User: The target is a fimbrial protein from Erwinia, possibly a single domain of it, and the binder is a nanobody.

Target sequence: MYRYIYFPAPEPIYRLYTEEFVVPVPVECRINNGTLINVPFGNVDSSLLTSSASTSPYHVERALSYKCNTSLSQDIKVVLAAAPAGFSDAVKTSNKDIGVVMLYKNQPVPPNGSYATTLVNGTGSDAVSFSVVKRGGTSPATGPFTGSGTLIISSL

Starting nanobody: EVQLVESGGGLVQPGGSLRLSCAASGYSGIFRFMGWYRQAPGKGREFVAAINDGGDTEYADSVKGRFTISRDNSKNTVYLQMNSLRAEDTAVYYCAAARRSPSAVLYWGQGTQVTVSS

This is the structural model for those sequences.
Amino acid sequence: MYRYIYFPAPEPIYRLYTEEFVVPVPVECRINNGTLINVPFGNVDSSLLTSSASTSPYHVERALSYKCNTSLSQDIKVVLAAAPAGFSDAVKTSNKDIGVVMLYKNQPVPPNGSYATTLVNGTGSDAVSFSVVKRGGTSPATGPFTGSGTLIISSL
Amino acid sequence: EVQLVESGGGLVQPGGSLRLSCAASGYSGIFRFMGWYRQAPGKGREFVAAINDGGDTEYADSVKGRFTISRDNSKNTVYLQMNSLRAEDTAVYYCAAARRSPSAVLYWGQGTQVTVSS
Repeated sequence: MYRYIYFPAPEPIYRLYTEEFVVPVPVECRINNGTLINVPFGNVDSSLLTSSASTSPYHVERALSYKCNTSLSQDIKVVLAAAPAGFSDAVKTSNKDIGVVMLYKNQPVPPNGSYATTLVNGTGSDAVSFSVVKRGGTSPATGPFTGSGTLIISSL
Repeated sequence: EVQLVESGGGLVQPGGSLRLSCAASGYSGIFRFMGWYRQAPGKGREFVAAINDGGDTEYADSVKGRFTISRDNSKNTVYLQMNSLRAEDTAVYYCAAARRSPSAVLYWGQGTQVTVSS
């Protein structure tokens, strides 16, 4: 008989918020038109969790699109502003023993870390992914959990 | 439809070896995740070993050094080499797999029995 970590419906299990940065040159950029990025994992069975994002059975992908109010091509960074879980480079959730790791090109982006990417003619796109992990050596409590973070575009 | 079929289970004496296989059908891509779980009578299912599409592996502490997971992407198959088997390794062994997708969906095999007894 399986045990599941029930996410408090209706949604989402994990959320990302986007935020506009204003630099000295008046350039405004948005991720996914400023919309909420929902990352539902469905029913997560805590007995299946591991402590490593790379081998997590619970892994979802999300497309990111960047659009700025300029036609210039430039390098940017995307910062994951989020509270750390304290293990596995994970974002904190409402369950102290469960975290969510964001990955870019299969590499963890830790809370308050970033990745570099490129705009061409003021636009760009990336894929990121999210894996559910547990604190090593624990059996996380059953029940719903939620987490959140903010993606922030900045200049390099 | 995605189907996972385990094979290679059986009866073995303590200290013996078995090799489990799990072949996937109904999917032409490479699974992001493949893994083995086991369930002994009266107990919950527990993690044994996992491997991702890049070859990274993870093992439960109870099997490290004795079990080896590997995969053959051309056959969509995952293997578990089990050496130095002990009575506590007796369980039904289940294969699990997940695609790359916008949702977290796990596929499961029906299980294969491994019995370690003298």

Where is the site?

Expert: It runs from target Leu48 in a helix, through the Thr50 to Pro57 loop, into the Tyr58 to Arg62 strand. All structures and outcomes here are computed predictions, with no laboratory measurement behind them. Numbering is sequential along each chain, not an antibody scheme, and each mutant is compared with the incumbent, the best design so far.

User: Is the effect of Arg32→Asn/Asp56→Ser/Glu58→Asp/Ala104→Pro on affinity positive, negative, or null?

Expert: Strongly negative, as predicted. In CDR1, Arg32 hydrogen-bonds to the backbone of target Ser56 and Pro57 and rests against His59, whereas Asn only grazes His59. In CDR2, Asp58 loses the hydrogen bonds to target Thr50 and Thr55, and position 56 stays peripheral. Pro104 in CDR3 trades target Tyr58 for Phe41 and Val60. New hydrogen bonds elsewhere do not compensate.

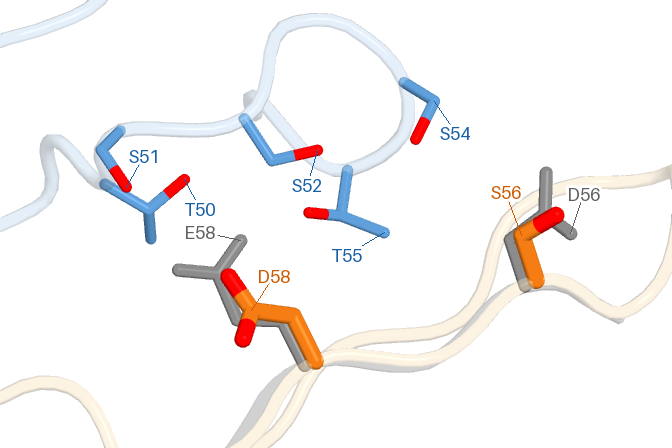
Glu58→Asp/Asp56→Ser near target Thr50, Ser54 and Thr55, with old side chains gray, new ones orange and target residues blue. In every panel, a dashed line is a polar contact in that particular model; some don't hold up in repeat predictions, and the text doesn't count them.

User: Indicate whether Arg32→Pro/Leu106→Ile raises, lowers, or preserves binding.

Expert: It lowers predicted binding. Proline cannot donate arginine's hydrogen bonds and makes no lasting contact. Ile106 in CDR3 still lies against target Pro57 and Tyr58, although binder Ala104 leaves that tyrosine. Position 32 is the likelier cause, but neither substitution is isolated.

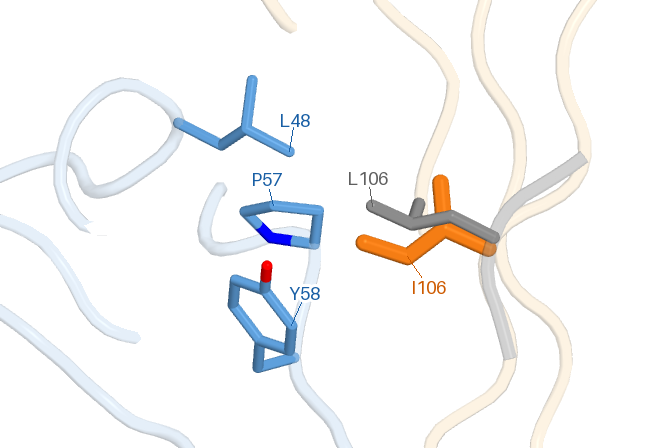
Leu106→Ile beside target Leu48, Pro57 and Tyr58.

User: Any binding benefit from Asp56→Arg/Glu58→Leu/Ser101→Asn/Leu106→Phe?

Expert: None. It's a large predicted liability. The mutant cannot be placed reliably, so its contacts are unknown. Leucine cannot reproduce Glu58's hydrogen bonds to target Thr50 and Thr55, and binder position 56 reverses charge nearby. Larger side chains also replace Ser101, whose backbone pairs with target Glu61, and Leu106.

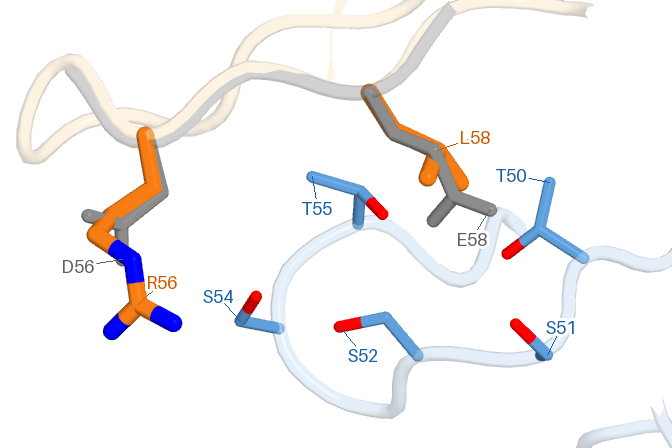
Glu58→Leu/Asp56→Arg laid onto the incumbent's pose, near target Thr50, Ser54 and Thr55.

User: After Arg32→Leu/Glu58→Gln/Arg100→Trp/Pro102→Trp, does the binder attach better than before?

Expert: No, it is expected to attach far less well, and no dependable arrangement emerges. The substitutions remove the groups behind Arg32's hydrogen bonds and Arg100's salt bridge to target Glu61, while adding bulk where Pro102 meets target Arg62. Hydrophobic replacements plausibly suit these polar partners poorly.

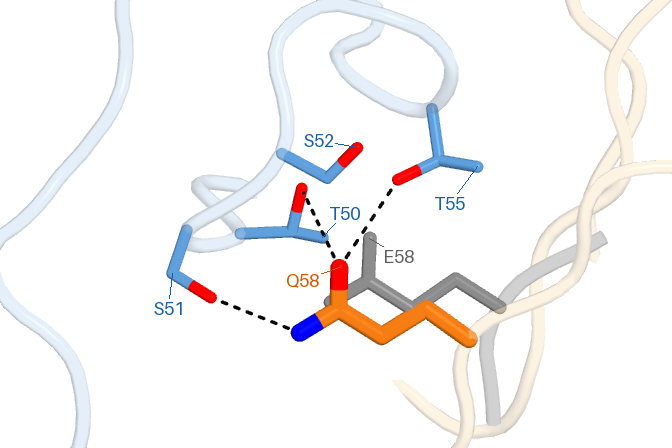
Glu58→Gln with target Thr50, Ser51, Ser52 and Thr55.

User: Is Ala50→Pro/Ser101→Glu/Ser103→Asp/Leu106→Ile an upgrade over the incumbent?

Expert: No, it's a large predicted downgrade. Pro50 settles against target Thr55 and Ile106 keeps leucine's partners, but Glu101 loses the backbone pairing with target Glu61. Binder Phe33 sheds some packing, and Tyr37 loses its hydrogen bond to target Leu48. Added acids near target Glu61 may be repelled, though this mutant cannot separate the causes.

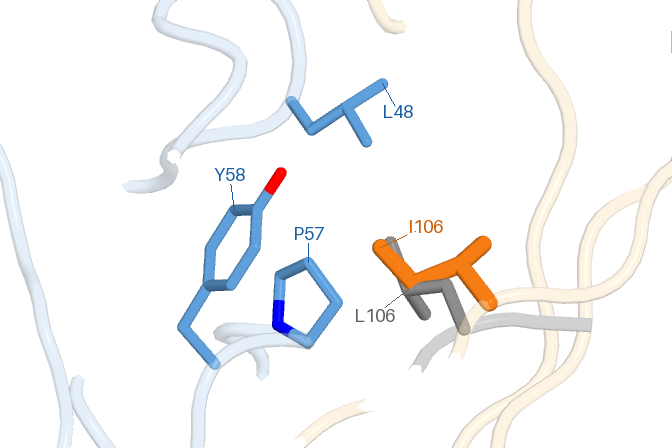
Leu106→Ile with target Leu48, Pro57 and Tyr58.

User: Is the effect of Arg32→Gly/Asp56→Asn/Ala98→Thr/Leu106→Tyr positive, negative, or null?

Expert: Very negative for computed affinity, with no trustworthy placement. Glycine removes the side chain that bonds to the target backbone. Ala98 and Leu106 both sit by target Pro57, so enlarging them together might crowd it.

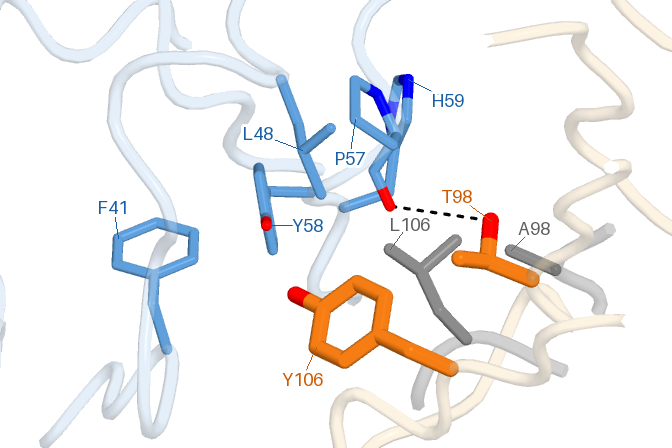
Leu106→Tyr/Ala98→Thr around target Leu48, Pro57 and Tyr58.

User: Does Glu58→Asp alone raise, lower, or preserve binding?

Expert: It raises predicted binding, and this mutant becomes the incumbent. The shorter acid keeps a hydrogen bond to target Thr50 and still leans on Thr55, while giving up the Thr55 bond and Thr50 packing. The contacts do not explain the gain.

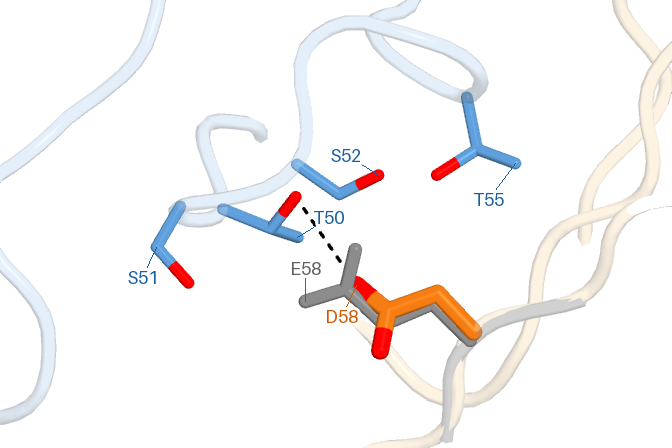
Glu58→Asp beside target Thr50 and Thr55.

User: Any binding benefit from Asn52→Gln?

Expert: None. It's modelled as a severe liability. Asn52 in CDR2 hydrogen-bonds to the backbone of target Ser54, while the mutant has no reliable docking geometry. Glutamine offers the same amide one methylene farther out, which suggests little room for extra length.

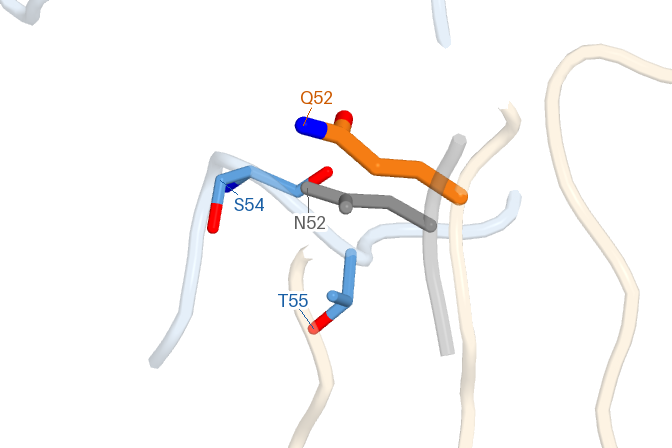
Asn52→Gln beside target Ser54 and Thr55.

User: Could you say whether the binder attaches better after Arg32→Asn?

Expert: No, predicted attachment is much weaker. The hydrogen bonds to the backbone of target Ser56 and Pro57 vanish, and the His59 contact becomes marginal. This isolates position 32, where arginine's reach and hydrogen-donating guanidinium appear well matched to the loop's carbonyls.

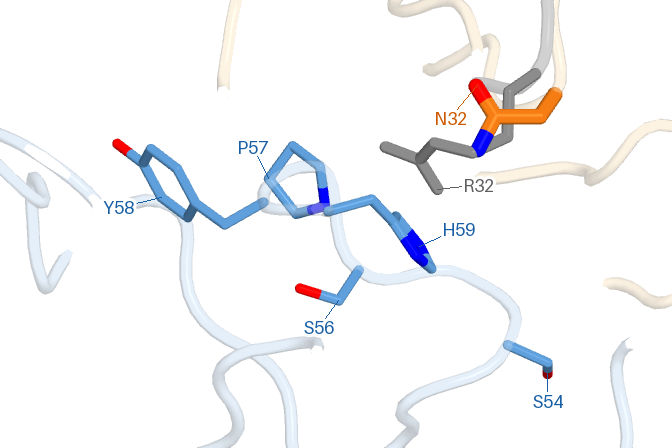
Arg32→Asn with target Ser56, Pro57 and His59.

User: Is Ile51→Val/Leu106→Phe an upgrade?

Expert: No, it's a steep computed downgrade. Val51 loses a faint contact with target Thr55, and Phe106 lies against target Leu48 where leucine meets Pro57. The ring may fit leucine's space poorly, but the CDR2 substitution could also contribute.

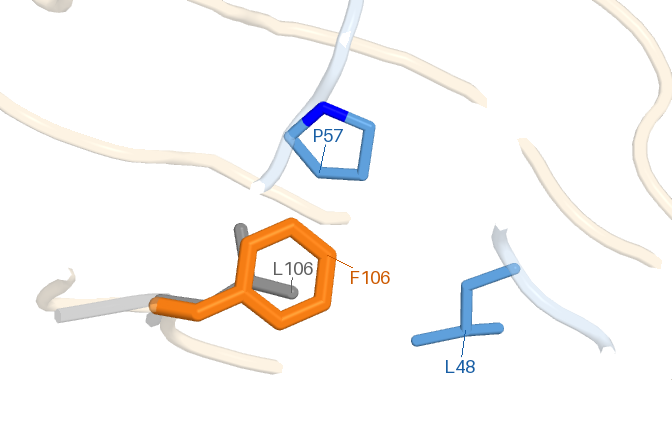
Leu106→Phe with target Leu48 and Pro57.

User: Is the effect of Asp58→Ala/Ser101→Pro/Ser103→Pro/Leu106→Trp positive, negative, or null?

Expert: Sharply negative in the prediction, which finds no convincing complex. Alanine cannot keep Asp58's bond to target Thr50. The prolines may distort the CDR3 backbone that pairs with target Glu61, and tryptophan adds considerable bulk by target Pro57.

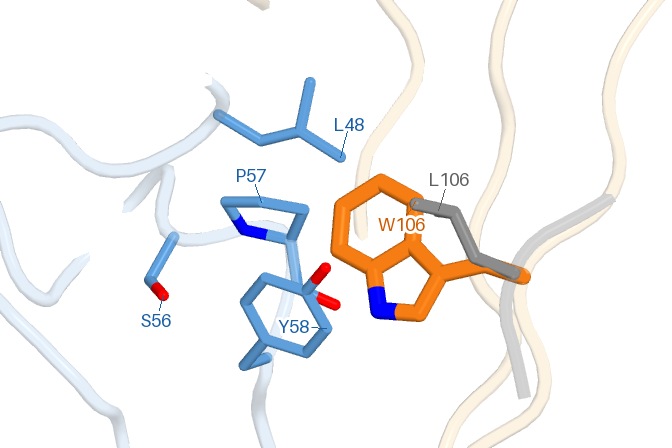
Leu106→Trp laid onto the incumbent's pose, near target Leu48, Pro57 and Tyr58.

User: Indicate whether Ser101→Asp/Leu106→Arg raises, lowers, or preserves binding.

Expert: It greatly lowers modelled binding. Asp101 loses the backbone bond to target Glu61, and binder Pro102 loses its own to target Arg62. Position 106 shifts from target Pro57 to Tyr58. Again an acid at 101 accompanies broken pairing, consistent with repulsion from Glu61, though Arg106 may share the blame.

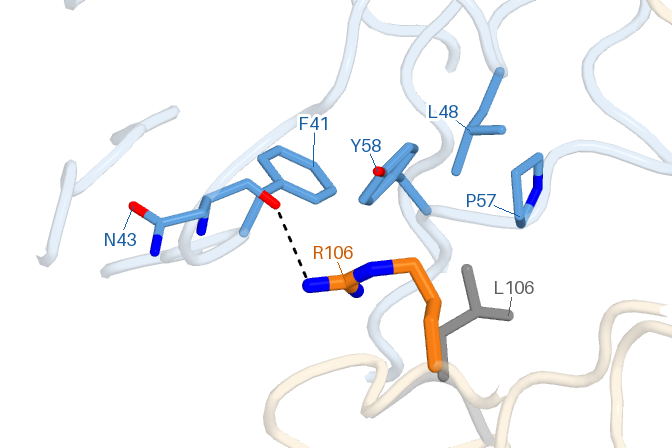
Leu106→Arg among target Phe41, Leu48, Pro57 and Tyr58.

User: Any binding benefit from Asp56→Gly?

Expert: None. It's a predicted liability. Asp56 only brushes target Ser54 and Thr55. Glycine keeps the faint Thr55 contact, and binder Ala50 and Asn52 even gain packing there. The contacts leave the loss unexplained; a more flexible CDR2 is one possibility.

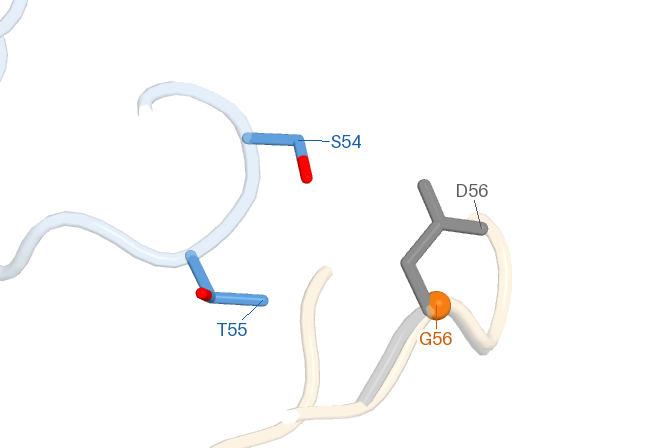
Asp56→Gly near target Ser54 and Thr55.

User: After Asp58→Thr, does the binder attach better?

Expert: No, it is expected to attach about as before, so Asp58 stays. Threonine gives up the bond to target Thr50, but hydrogen-bonds to and rests against target Ser52 and Thr55. This hydroxyl-rich loop seems to accept alternative polar partners.

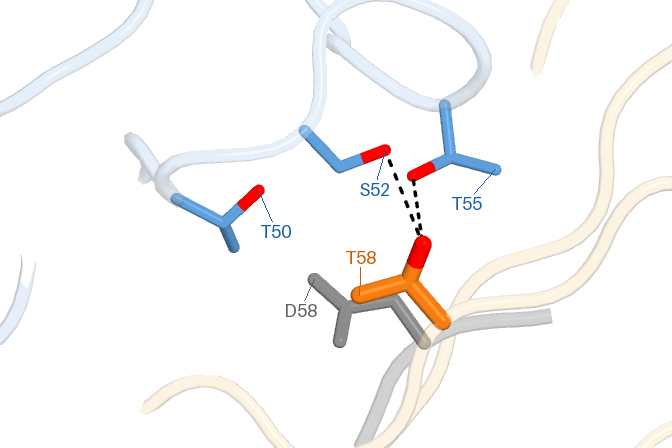
Asp58→Thr with target Thr50, Ser52 and Thr55.

User: Is Ser101→Gly/Pro102→Tyr an upgrade over the incumbent?

Expert: Yes, it's a predicted upgrade, and both substitutions carry forward. The backbone bonds to target Glu61 and Arg62 persist, and Tyr102 adds packing against Arg62, although binder Arg100 loses its salt bridge. Aromatic rings pair well with arginine, and glycine may help the loop adjust, but neither substitution can be credited alone.

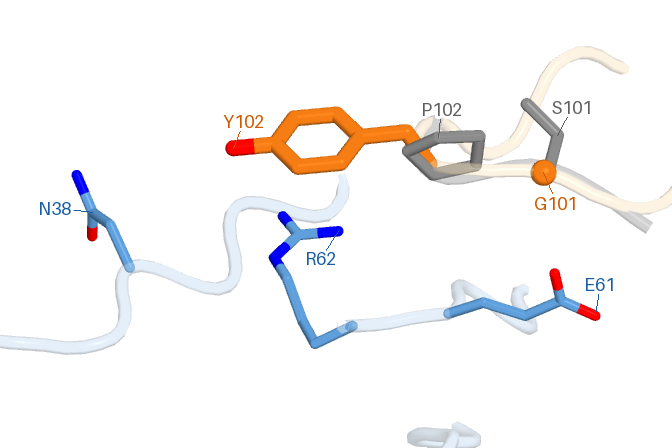
Pro102→Tyr/Ser101→Gly with target Asn38, Glu61 and Arg62.

User: Is the effect of Arg32→Pro/Asp58→Gly positive, negative, or null?

Expert: Heavily negative for predicted affinity. The incumbent's Arg32 hydrogen-bonds to target His59 and the Ser54 backbone, while proline retains only His59 packing. Gly58 loses the bond to target Thr50 and merely skims Thr55, and binder Asn52 loses its bond to target Ser54. Gains elsewhere apparently cannot replace this polar grip on the loop.

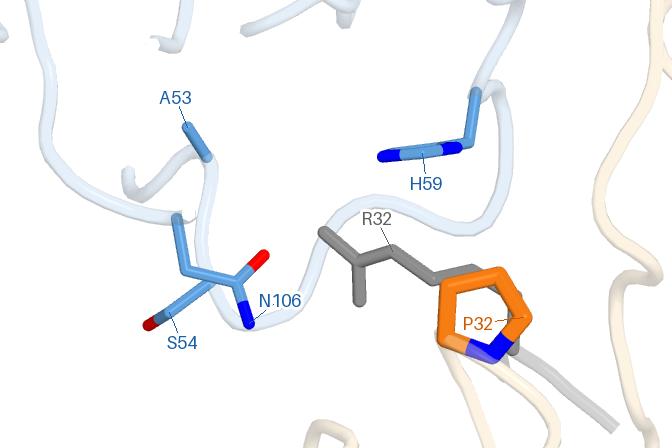
Arg32→Pro near target Ala53, Ser54 and His59.

User: Does Asn52→Ser/Asp58→Glu/Ser103→Glu/Ala104→Val raise, lower, or preserve binding?

Expert: It raises computed binding, making this the incumbent. The restored Glu58 trades the bond to target Thr50 for bonds to target Ser51, Ser52 and Thr55. Binder Ser52 gives up asparagine's bond to target Ser54, and Glu103 remains peripheral. Val104 reaches target Phe41 as well as Tyr58, while Arg32 gains bonds to target Ala53, Ser56 and Ser131. No substitution is isolated, and since Asp58 beats Glu in the starting design, the preferred length may depend on its neighbors.

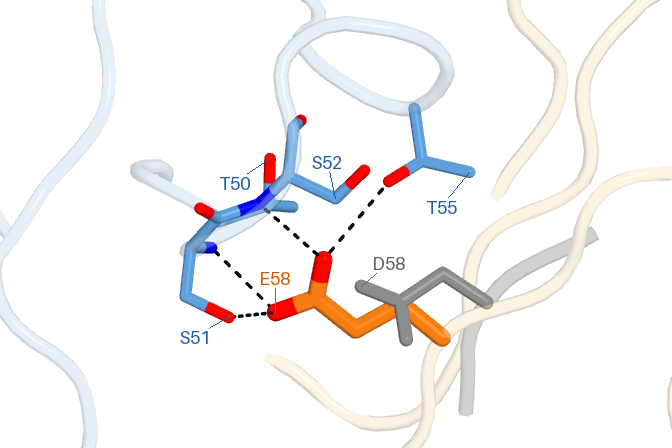
Asp58→Glu with target Thr50, Ser51, Ser52 and Thr55.

User: Any binding benefit from Val104→Lys?

Expert: None. It's a major predicted liability. Lysine abandons target Phe41 and Tyr58 and only grazes Val60. Binder Arg32 also loses its bond to target Ser131, though Leu106 regains target Pro57. The aromatic patch probably favors a compact nonpolar group over a long charged one.

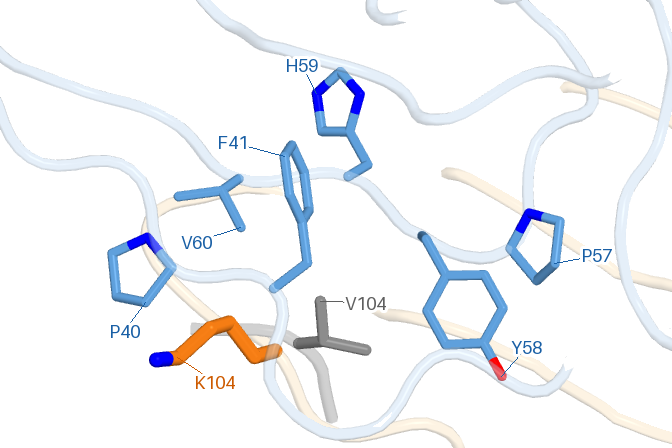
Val104→Lys among target Phe41, Tyr58 and Val60.

User: Which design is best overall?

Expert: The one carrying Asn52→Ser/Ser101→Gly/Pro102→Tyr/Ser103→Glu/Ala104→Val, with position 58 back at glutamate. Its predicted binding is far better than the start's, and its interface is modelled with confidence.

Final nanobody: EVQLVESGGGLVQPGGSLRLSCAASGYSGIFRFMGWYRQAPGKGREFVAAISDGGDTEYADSVKGRFTISRDNSKNTVYLQMNSLRAEDTAVYYCAAARRGYEVVLYWGQGTQVTVSS

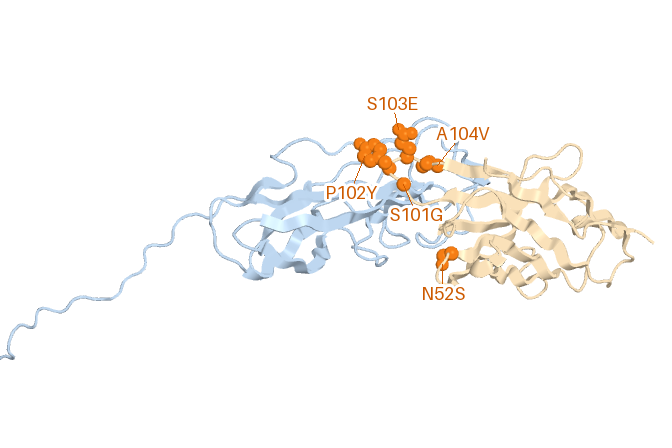
The whole final complex, with the target pale blue, the binder pale orange and side chains that differ from the start as orange spheres.

User: What does this target want from a binder?

Expert: The predictions favor a polar grip on the target's serine- and threonine-rich loop: arginine at binder position 32, a hydrogen-bonding Glu, Asp or Thr at 58, aspartate at 56, and a short polar residue at 52. Along the strand, they favor backbone bonds from binder positions 101 and 102 to target Glu61 and Arg62, with Gly101 and Tyr102 the best pair seen, and valine at 104 against target Phe41 and Tyr58. Binder Phe33, Tyr37, Phe47 and Trp108 supply packing on the loop and target Leu48, but are never varied.

They disfavor shortening Arg32 to asparagine, lengthening position 52, glycine at 56 and lysine at 104, each shown by a single substitution. Acids at 101 and every replacement of Leu106 also appear only in poorer mutants, but always alongside other substitutions, so those warnings are less certain.